Biochemist: The target is a PQL-like protein from Mesangiospermae: MFGSLLFDSKRANATFDFGVTTPDQTVEEAESGIRYHAQSLLQVKDLFESSSSTELWKEAQKALRKRASYLKQDIYTIIQSKPGSERPQLRKLYTFLFNNVTELDYAARDKDMTRVWECYGNIAVAVNDILSRI

The starting nanobody, numbered sequentially like the target, is: QWQLVESGGGLVQAGGSLRLSCTASGFLVFAPYMGWYRQTAGNEREWVAFILFDGRTYYADSVKGRFTISRDNAKNTVYLQMNSLKPEDTAVYYCAASTGFSSGPDVENAYWGQGTPVTVSS

The two are predicted to dock like this:
Amino acid sequence: MFGSLLFDSKRANATFDFGVTTPDQTVEEAESGIRYHAQSLLQVKDLFESSSSTELWKEAQKALRKRASYLKQDIYTIIQSKPGSERPQLRKLYTFLFNNVTELDYAARDKDMTRVWECYGNIAVAVNDILSRI
Amino acid sequence: QWQLVESGGGLVQAGGSLRLSCTASGFLVFAPYMGWYRQTAGNEREWVAFILFDGRTYYADSVKGRFTISRDNAKNTVYLQMNSLKPEDTAVYYCAASTGFSSGPDVENAYWGQGTPVTVSS
């Protein structure tokens, strides 16, 4: 039965949360930068596709984590500015997005390219869905 | 923002064939899973077939050997070729796009088309 598949709960409860230390940021700063940071994160696909060595591969993973951190800060700041009725869905997408960043990093470490691209698709959908709501 | 546009449904005699199409637009072009569900009146939607971005395909037992799902990534379009149709295949067919984790689509948070009716007459 196909509809019984579940997220790996161990991986889906991954390391990202709202409790991570964040710099003070204004809503205006987050709104002005979020689309650039989203585009920057999504371009990580090109880094993985062009990596020809272990060194370049590790640099792609570093870029993934760094670019994700900028977007994470923007989205967190914007969520805090939203009316309470909008926050639950945005927090759900936020958690899903950054769990998939962690899962992509693990898949890349393990050289599991099928899972890398699955996670990338999940990230791209989640990023763009968040952007459509804000 | 996004659309899923189904086409190709209609009336066909038992033993006949139909080809359904579903074109994704907006951010759904990134979804790792696309596929088809179907629903008869008074029943829950049932899974029919899915295709992953990398081309792997999965079919419900009731349609294996008769239905073929395929994907044209350049057109962001998924096709369902339905052969040897039976009256039991009569349903509204819904295109679905979804994220997924650990080799399965997230059906509870899937994005749905409006549906295309298929009637198979005896």

All structures and outcomes here come from a model's predictions and its scoring of the interface, with nothing measured in a lab.

What does the first trial, Phe27Tyr + Phe30Val + Phe101Trp, do to the binder?

Structural biologist: It is far inferior by the score to the starting design, which stays the parent. In the parent's CDR1, Phe27 lies against target Val125, Asn128 and Asp129, and Phe30 against Ala124. In CDR3, Phe101 meets target Phe7, Arg11 and Asn100. The variant cannot be placed reliably, so no single mutation can be blamed.

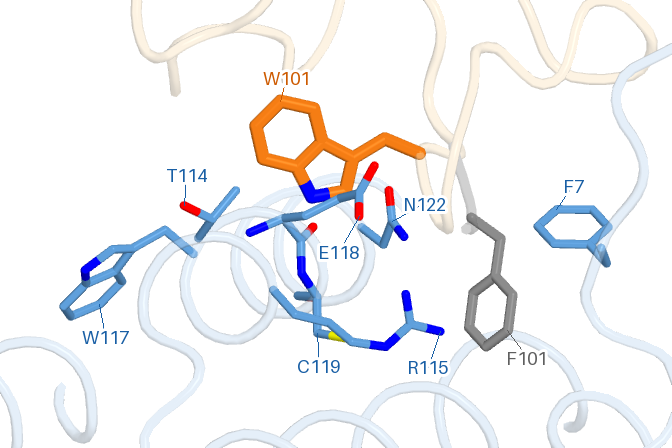
Phe101Trp is overlaid on the parent's pose near target Phe7, Arg115 and Glu118, with the old side chain gray, the new one orange and target residues blue. Each close-up shows one of several predicted models, with close polar atoms joined by dashes; the text counts only contacts that most of the models share.

Biochemist: How about Tyr58Arg + Thr99Asp + Tyr111Phe?

Structural biologist: That scores as inferior, with an uncertain pose. In the parent, CDR2's Tyr58 touches target Phe2, Thr99 sits against target Phe96, Asn122 and Val125, and Tyr111 hydrogen-bonds to target Asp129. Aspartate would bring charge to a largely nonpolar patch, and phenylalanine lacks the bonding hydroxyl. Either could contribute.

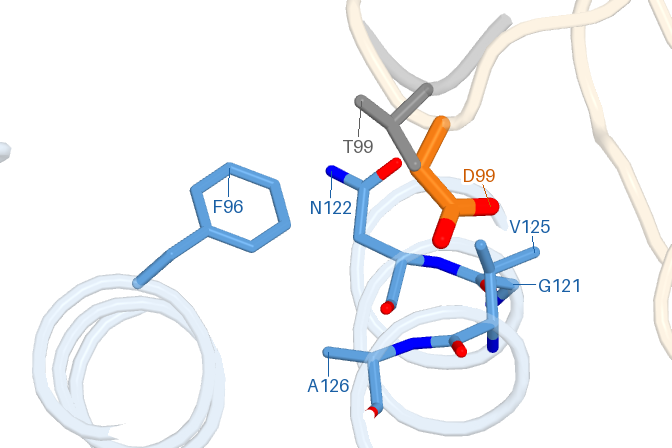
Thr99Asp is overlaid on the parent's pose beside target Phe96, Asn122 and Val125.

Biochemist: And Pro32Leu + Phe101Gly + Pro105Ser?

Structural biologist: Far inferior by the score. The parent's Pro32 rests on target Glu118 and Gly121, while Pro105 in CDR3 has no lasting contact. Removing two prolines and adding a glycine could loosen both loops, but there is no dependable pose to check that against.

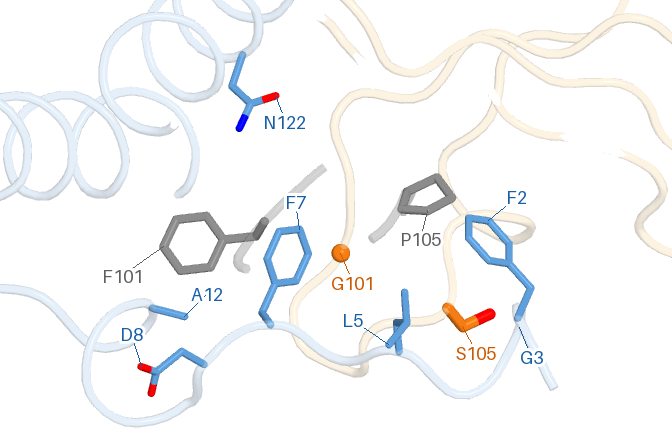
Phe101Gly and Pro105Ser are overlaid on the parent's pose near target Phe2, Phe7 and Asn122.

Biochemist: What does Thr99Leu do alone?

Structural biologist: The score rates it far inferior, and the model finds no convincing placement. Leucine looks chemically suited to target Phe96 and Val125, but it is larger than threonine, and this version of CDR3 may not accommodate it.

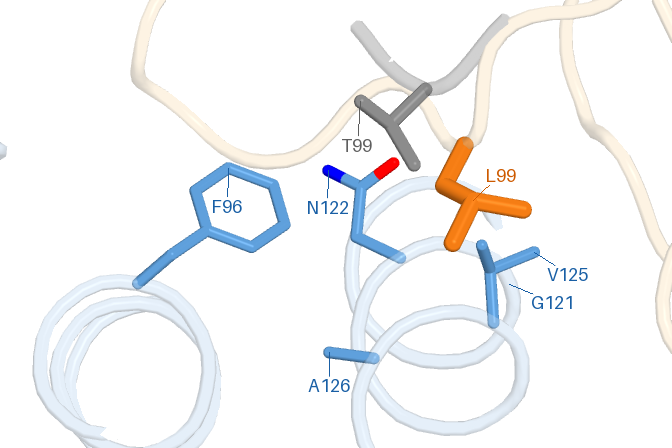
Thr99Leu is overlaid on the parent's pose beside target Phe96, Asn122 and Val125.

Biochemist: And Phe101Gly alone?

Structural biologist: It is far superior by the score and becomes the parent. The ring's contacts with target Phe7, Arg11 and Asn100 disappear, the pose shifts, and Gly101 only grazes target Arg115 and Glu118. Perhaps the bulky ring keeps the binder from settling against the helical surface. This also suggests that one or both proline replacements account for the third trial's result.

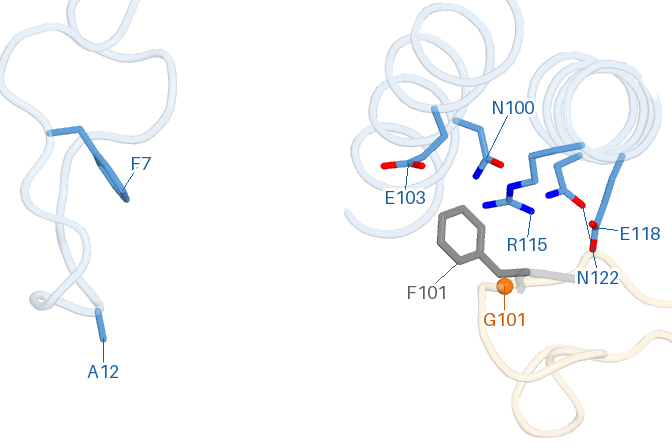
Phe101Gly is shown with target Phe7, Asn100, Arg115 and Glu118.

Biochemist: With Gly101 in place, how does Thr99Leu fare?

Structural biologist: It is inferior to the new parent by the score. Leu99 meets target Phe96, Asn122 and Val125, just as threonine does, but binder Tyr33 loses its packing against target Glu118. The larger side chain may be disturbing the neighboring CDR1.

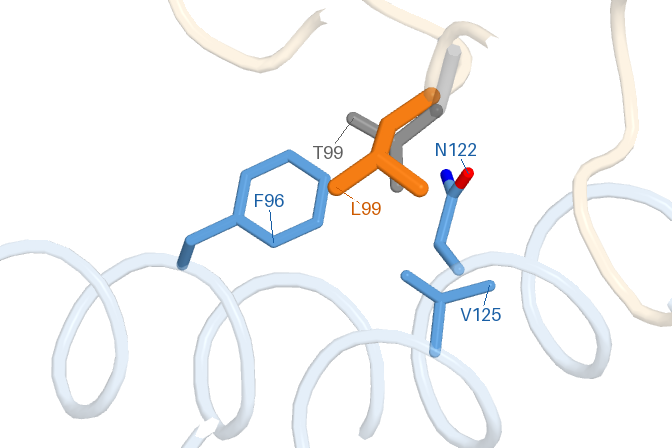
Thr99Leu is shown against target Phe96, Asn122 and Val125.

Biochemist: What about Tyr33Gln?

Structural biologist: By the score it is far inferior, with no reliable pose. Tyr33 both hydrogen-bonds to target Glu118 and lies against it. Glutamine can form hydrogen bonds too, so I infer that the ring's reach, rigidity or flat surface matters.

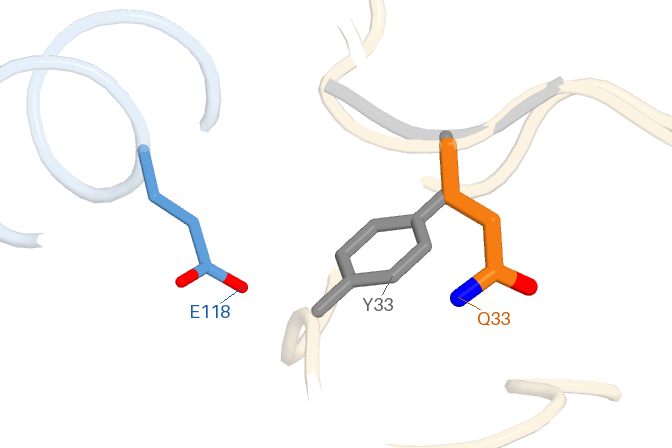
Tyr33Gln is overlaid on the parent's pose next to target Glu118.

Biochemist: What happens with Gly104Ser?

Structural biologist: It comes out far inferior by the score and cannot be placed with confidence. This CDR3 glycine makes no consistent target contact, so contacts don't explain the result. Glycine allows backbone angles that other residues disfavor, which the loop may need.

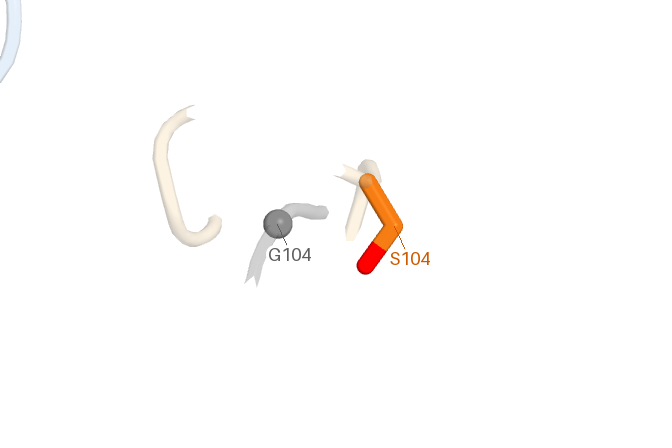
Gly104Ser is shown with no target residue near enough to draw.

Biochemist: How does Pro32Leu + Tyr33Arg + Asn109Pro compare?

Structural biologist: It is far inferior by the score, and its pose is unresolved. Two CDR1 residues that rest on target Glu118 change together, and CDR3 gives up the asparagine that hydrogen-bonds to target Lys92. Arginine could in principle pair with Glu118, but complementary charge does not carry this combination.

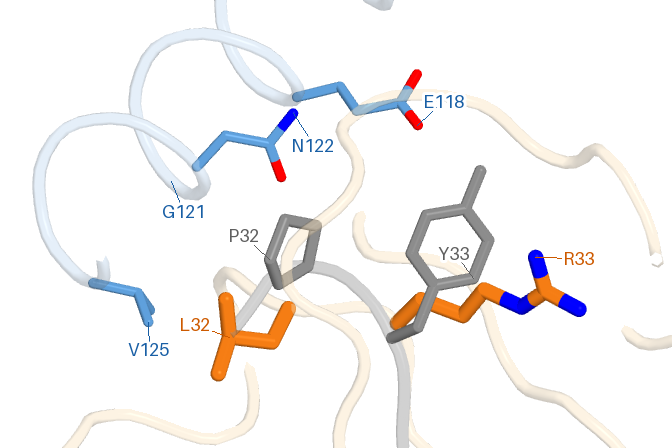
Pro32Leu and Tyr33Arg are overlaid on the parent's pose near target Glu118 and Gly121.

Biochemist: And Asp54Asn + Gly101Asp + Asn109Tyr?

Structural biologist: Far inferior by the score, again without a trustworthy pose. In the parent, CDR2's Asp54 only brushes target Thr114. Aspartate at binder position 101 would put bulk and charge near target Arg115 and Glu118, while tyrosine replaces the partner of target Lys92. Their effects can't be separated.

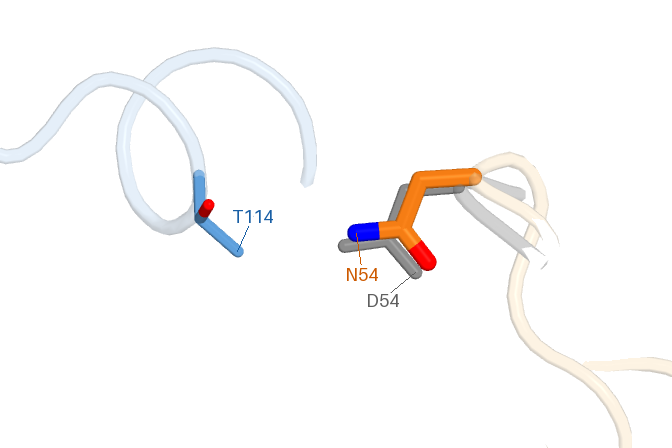
Asp54Asn is overlaid on the parent's pose beside target Thr114.

Biochemist: What of Asp54Ser + Gly100Asp + Gly101His?

Structural biologist: That trial scores as far inferior and yields no clear placement. The parent's Gly100 hydrogen-bonds through its backbone to target Asn122. Adding side chains to both glycines might obstruct that close approach, though the CDR2 mutation could also contribute.

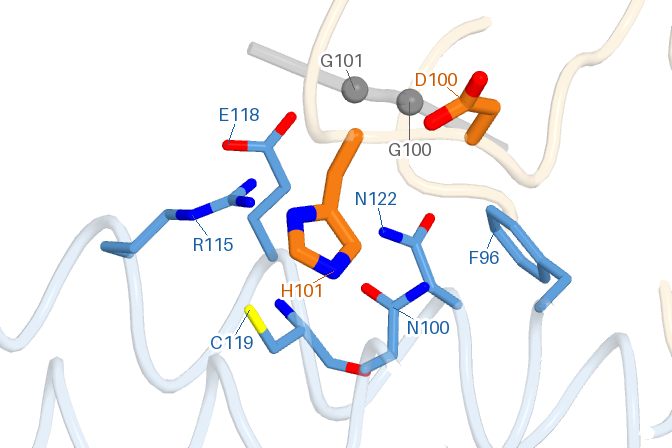
Gly100Asp and Gly101His are overlaid on the parent's pose near target Arg115, Glu118 and Asn122.

Biochemist: And Pro32Asn + Thr99Val + Gly101Val?

Structural biologist: The score marks it far inferior, and the pose is uncertain. Valine is close to threonine in shape, so I suspect the other mutations more. One removes the proline ring lying on target Glu118 and Gly121, and the other puts a branched side chain at binder position 101.

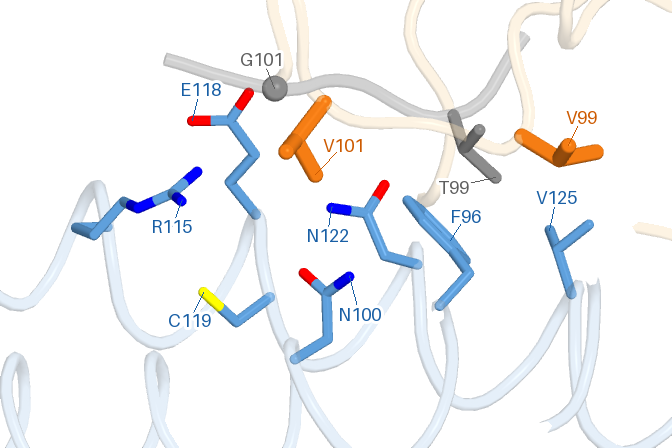
Thr99Val and Gly101Val are overlaid on the parent's pose near target Phe96, Glu118 and Val125.

Biochemist: How about Leu28Ile + Leu52Ala + Thr99Leu?

Structural biologist: This is far superior by the score, and all three mutations pass into the new parent. Ile28 in CDR1 gains a faint contact with target Val125, while CDR2's position 52 has no steady contact before or after. Leu99 still covers target Phe96, Asn122 and Val125, and binder Asn109 loses its hydrogen bond to target Lys92.

Those contacts don't explain the gain. Since Thr99Leu alone is inferior on the same parent, Ile28, Ala52 or both make the difference, possibly by changing how the loops sit together.

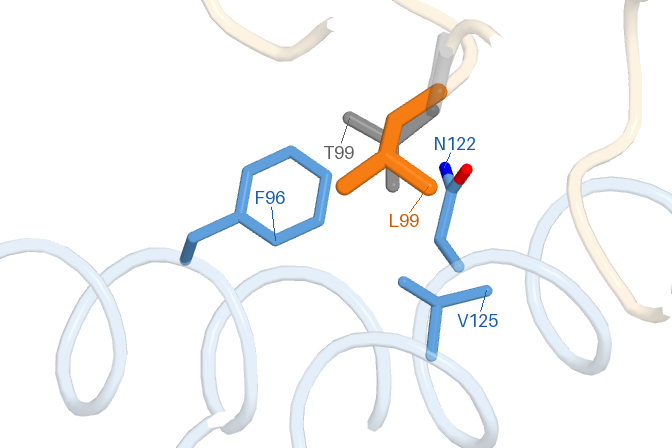
Thr99Leu is shown with target Phe96, Asn122 and Val125.

Biochemist: What does Phe30Leu do on that parent?

Structural biologist: It is about level by the score, so Phe30 stays. Leucine rests on target Ala124 as phenylalanine does, which suggests that this small nonpolar spot doesn't require an aromatic ring.

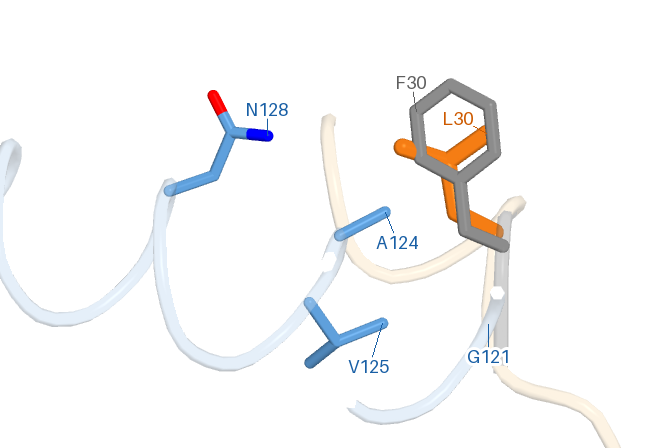
Phe30Leu is shown near target Gly121, Ala124, Val125 and Asn128.

Biochemist: And Ala31Trp?

Structural biologist: Far inferior by the score, with no credible pose. Ala31 in CDR1 just reaches target Val125, which binder Phe27, Leu99 and Tyr111 already surround. There is probably no room for an indole ring.

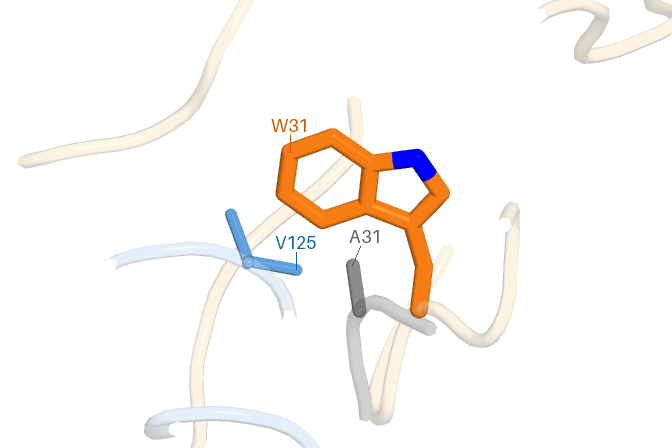
Ala31Trp is overlaid on the parent's pose beside target Val125.

Biochemist: What about Ile28Phe + Leu99Tyr + Tyr111Arg?

Structural biologist: It is far inferior by the score, despite attractive new contacts. Phe28 touches target Leu42 and makes a backbone hydrogen bond to Asn128. Tyr99 keeps leucine's partners, adds target Ala126 and hydrogen-bonds to Asp129. Arg111 forms a salt bridge with that aspartate, replacing tyrosine's hydrogen bond and its packing on target Val125 and Asp129.

However, the pose shifts. Binder Trp2 now meets target Asn128, and Phe27 leaves target Val125, Asn128 and Asp129 for Arg35 and Leu131. Losing the original aromatic packing may outweigh the additions.

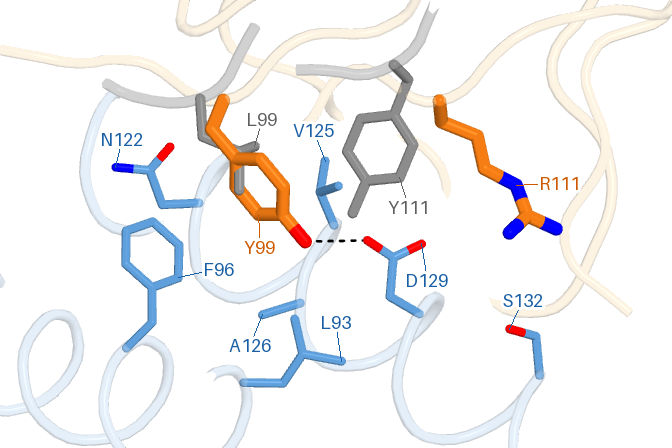
Leu99Tyr and Tyr111Arg are shown with target Phe96, Val125, Ala126 and Asp129.

Biochemist: How does Asn109Leu fare?

Structural biologist: The score is essentially unchanged, and the parent keeps Asn109. By now the asparagine only skims target Lys92 and Phe96. Leucine makes fuller contact with both, so extra packing here seems to add little.

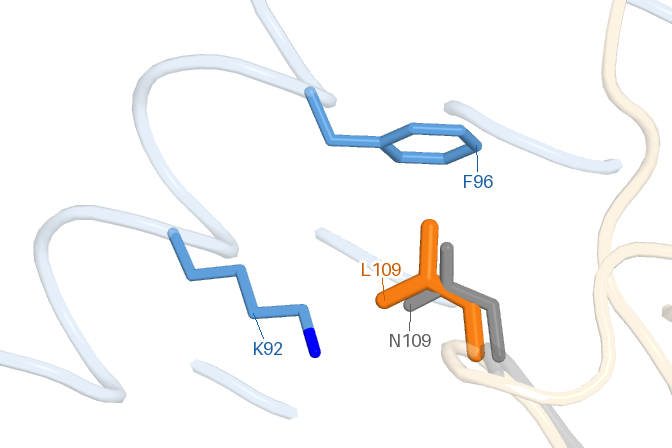
Asn109Leu is shown beside target Lys92 and Phe96.

Biochemist: And Phe30His + Tyr33His + Leu99Asn?

Structural biologist: It ranks far inferior by the score and has no dependable placement. More polar side chains would face target Ala124, Phe96 and Val125, and His33 may be too short to reproduce tyrosine's bond to target Glu118. Any of these could be responsible.

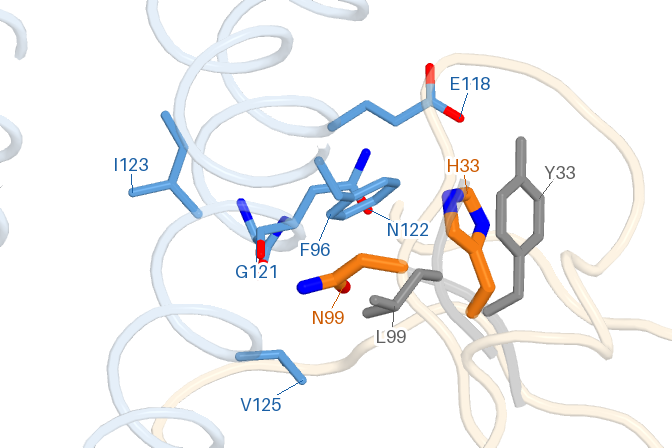
Leu99Asn and Tyr33His are overlaid on the parent's pose near target Phe96, Glu118 and Val125.

Biochemist: Which design ranks highest overall?

Structural biologist: The one carrying Leu28Ile + Leu52Ala + Thr99Leu + Phe101Gly. It is far superior to the start by the score, and its interface is predicted with confidence.

Its sequence is: QWQLVESGGGLVQAGGSLRLSCTASGFIVFAPYMGWYRQTAGNEREWVAFIAFDGRTYYADSVKGRFTISRDNAKNTVYLQMNSLKPEDTAVYYCAASLGGSSGPDVENAYWGQGTPVTVSS

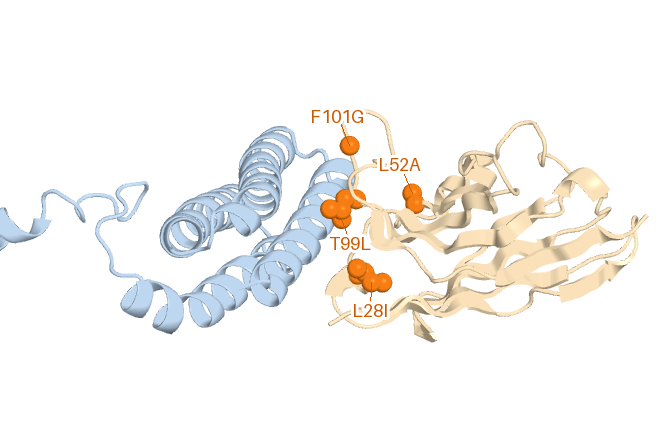
The final complex shows the target in pale blue and the binder in pale orange, with side chains that differ from the start as orange spheres.

Biochemist: So what does this target want from a binder?

Structural biologist: The predictions favor nonpolar cover of the helical surface around target Val125, supported by hydrogen bonds. Binder Phe27 lies across target Val125, Asn128 and Asp129, and Leu99 spans Phe96, Asn122 and Val125, though leucine is favored only in the company of Ile28 and Ala52. Phenylalanine or leucine at binder position 30 suits target Ala124. Pro32 fits against target Glu118 and Gly121, and CDR2's Phe53, never varied, against Thr114, Trp117 and Glu118. Tyrosines at binder positions 33 and 111 combine packing with hydrogen bonds to target Glu118 and Asp129 respectively, while the backbone of Gly100 bonds to target Asn122.

They also favor keeping the binder small in places, with glycine at 100, 101 and 104 and alanine at 31. They argue against bulk at 31 or 101, glutamine at 33 and, more tentatively, aspartate or asparagine at 99 or new contacts that come with Phe27 leaving its patch.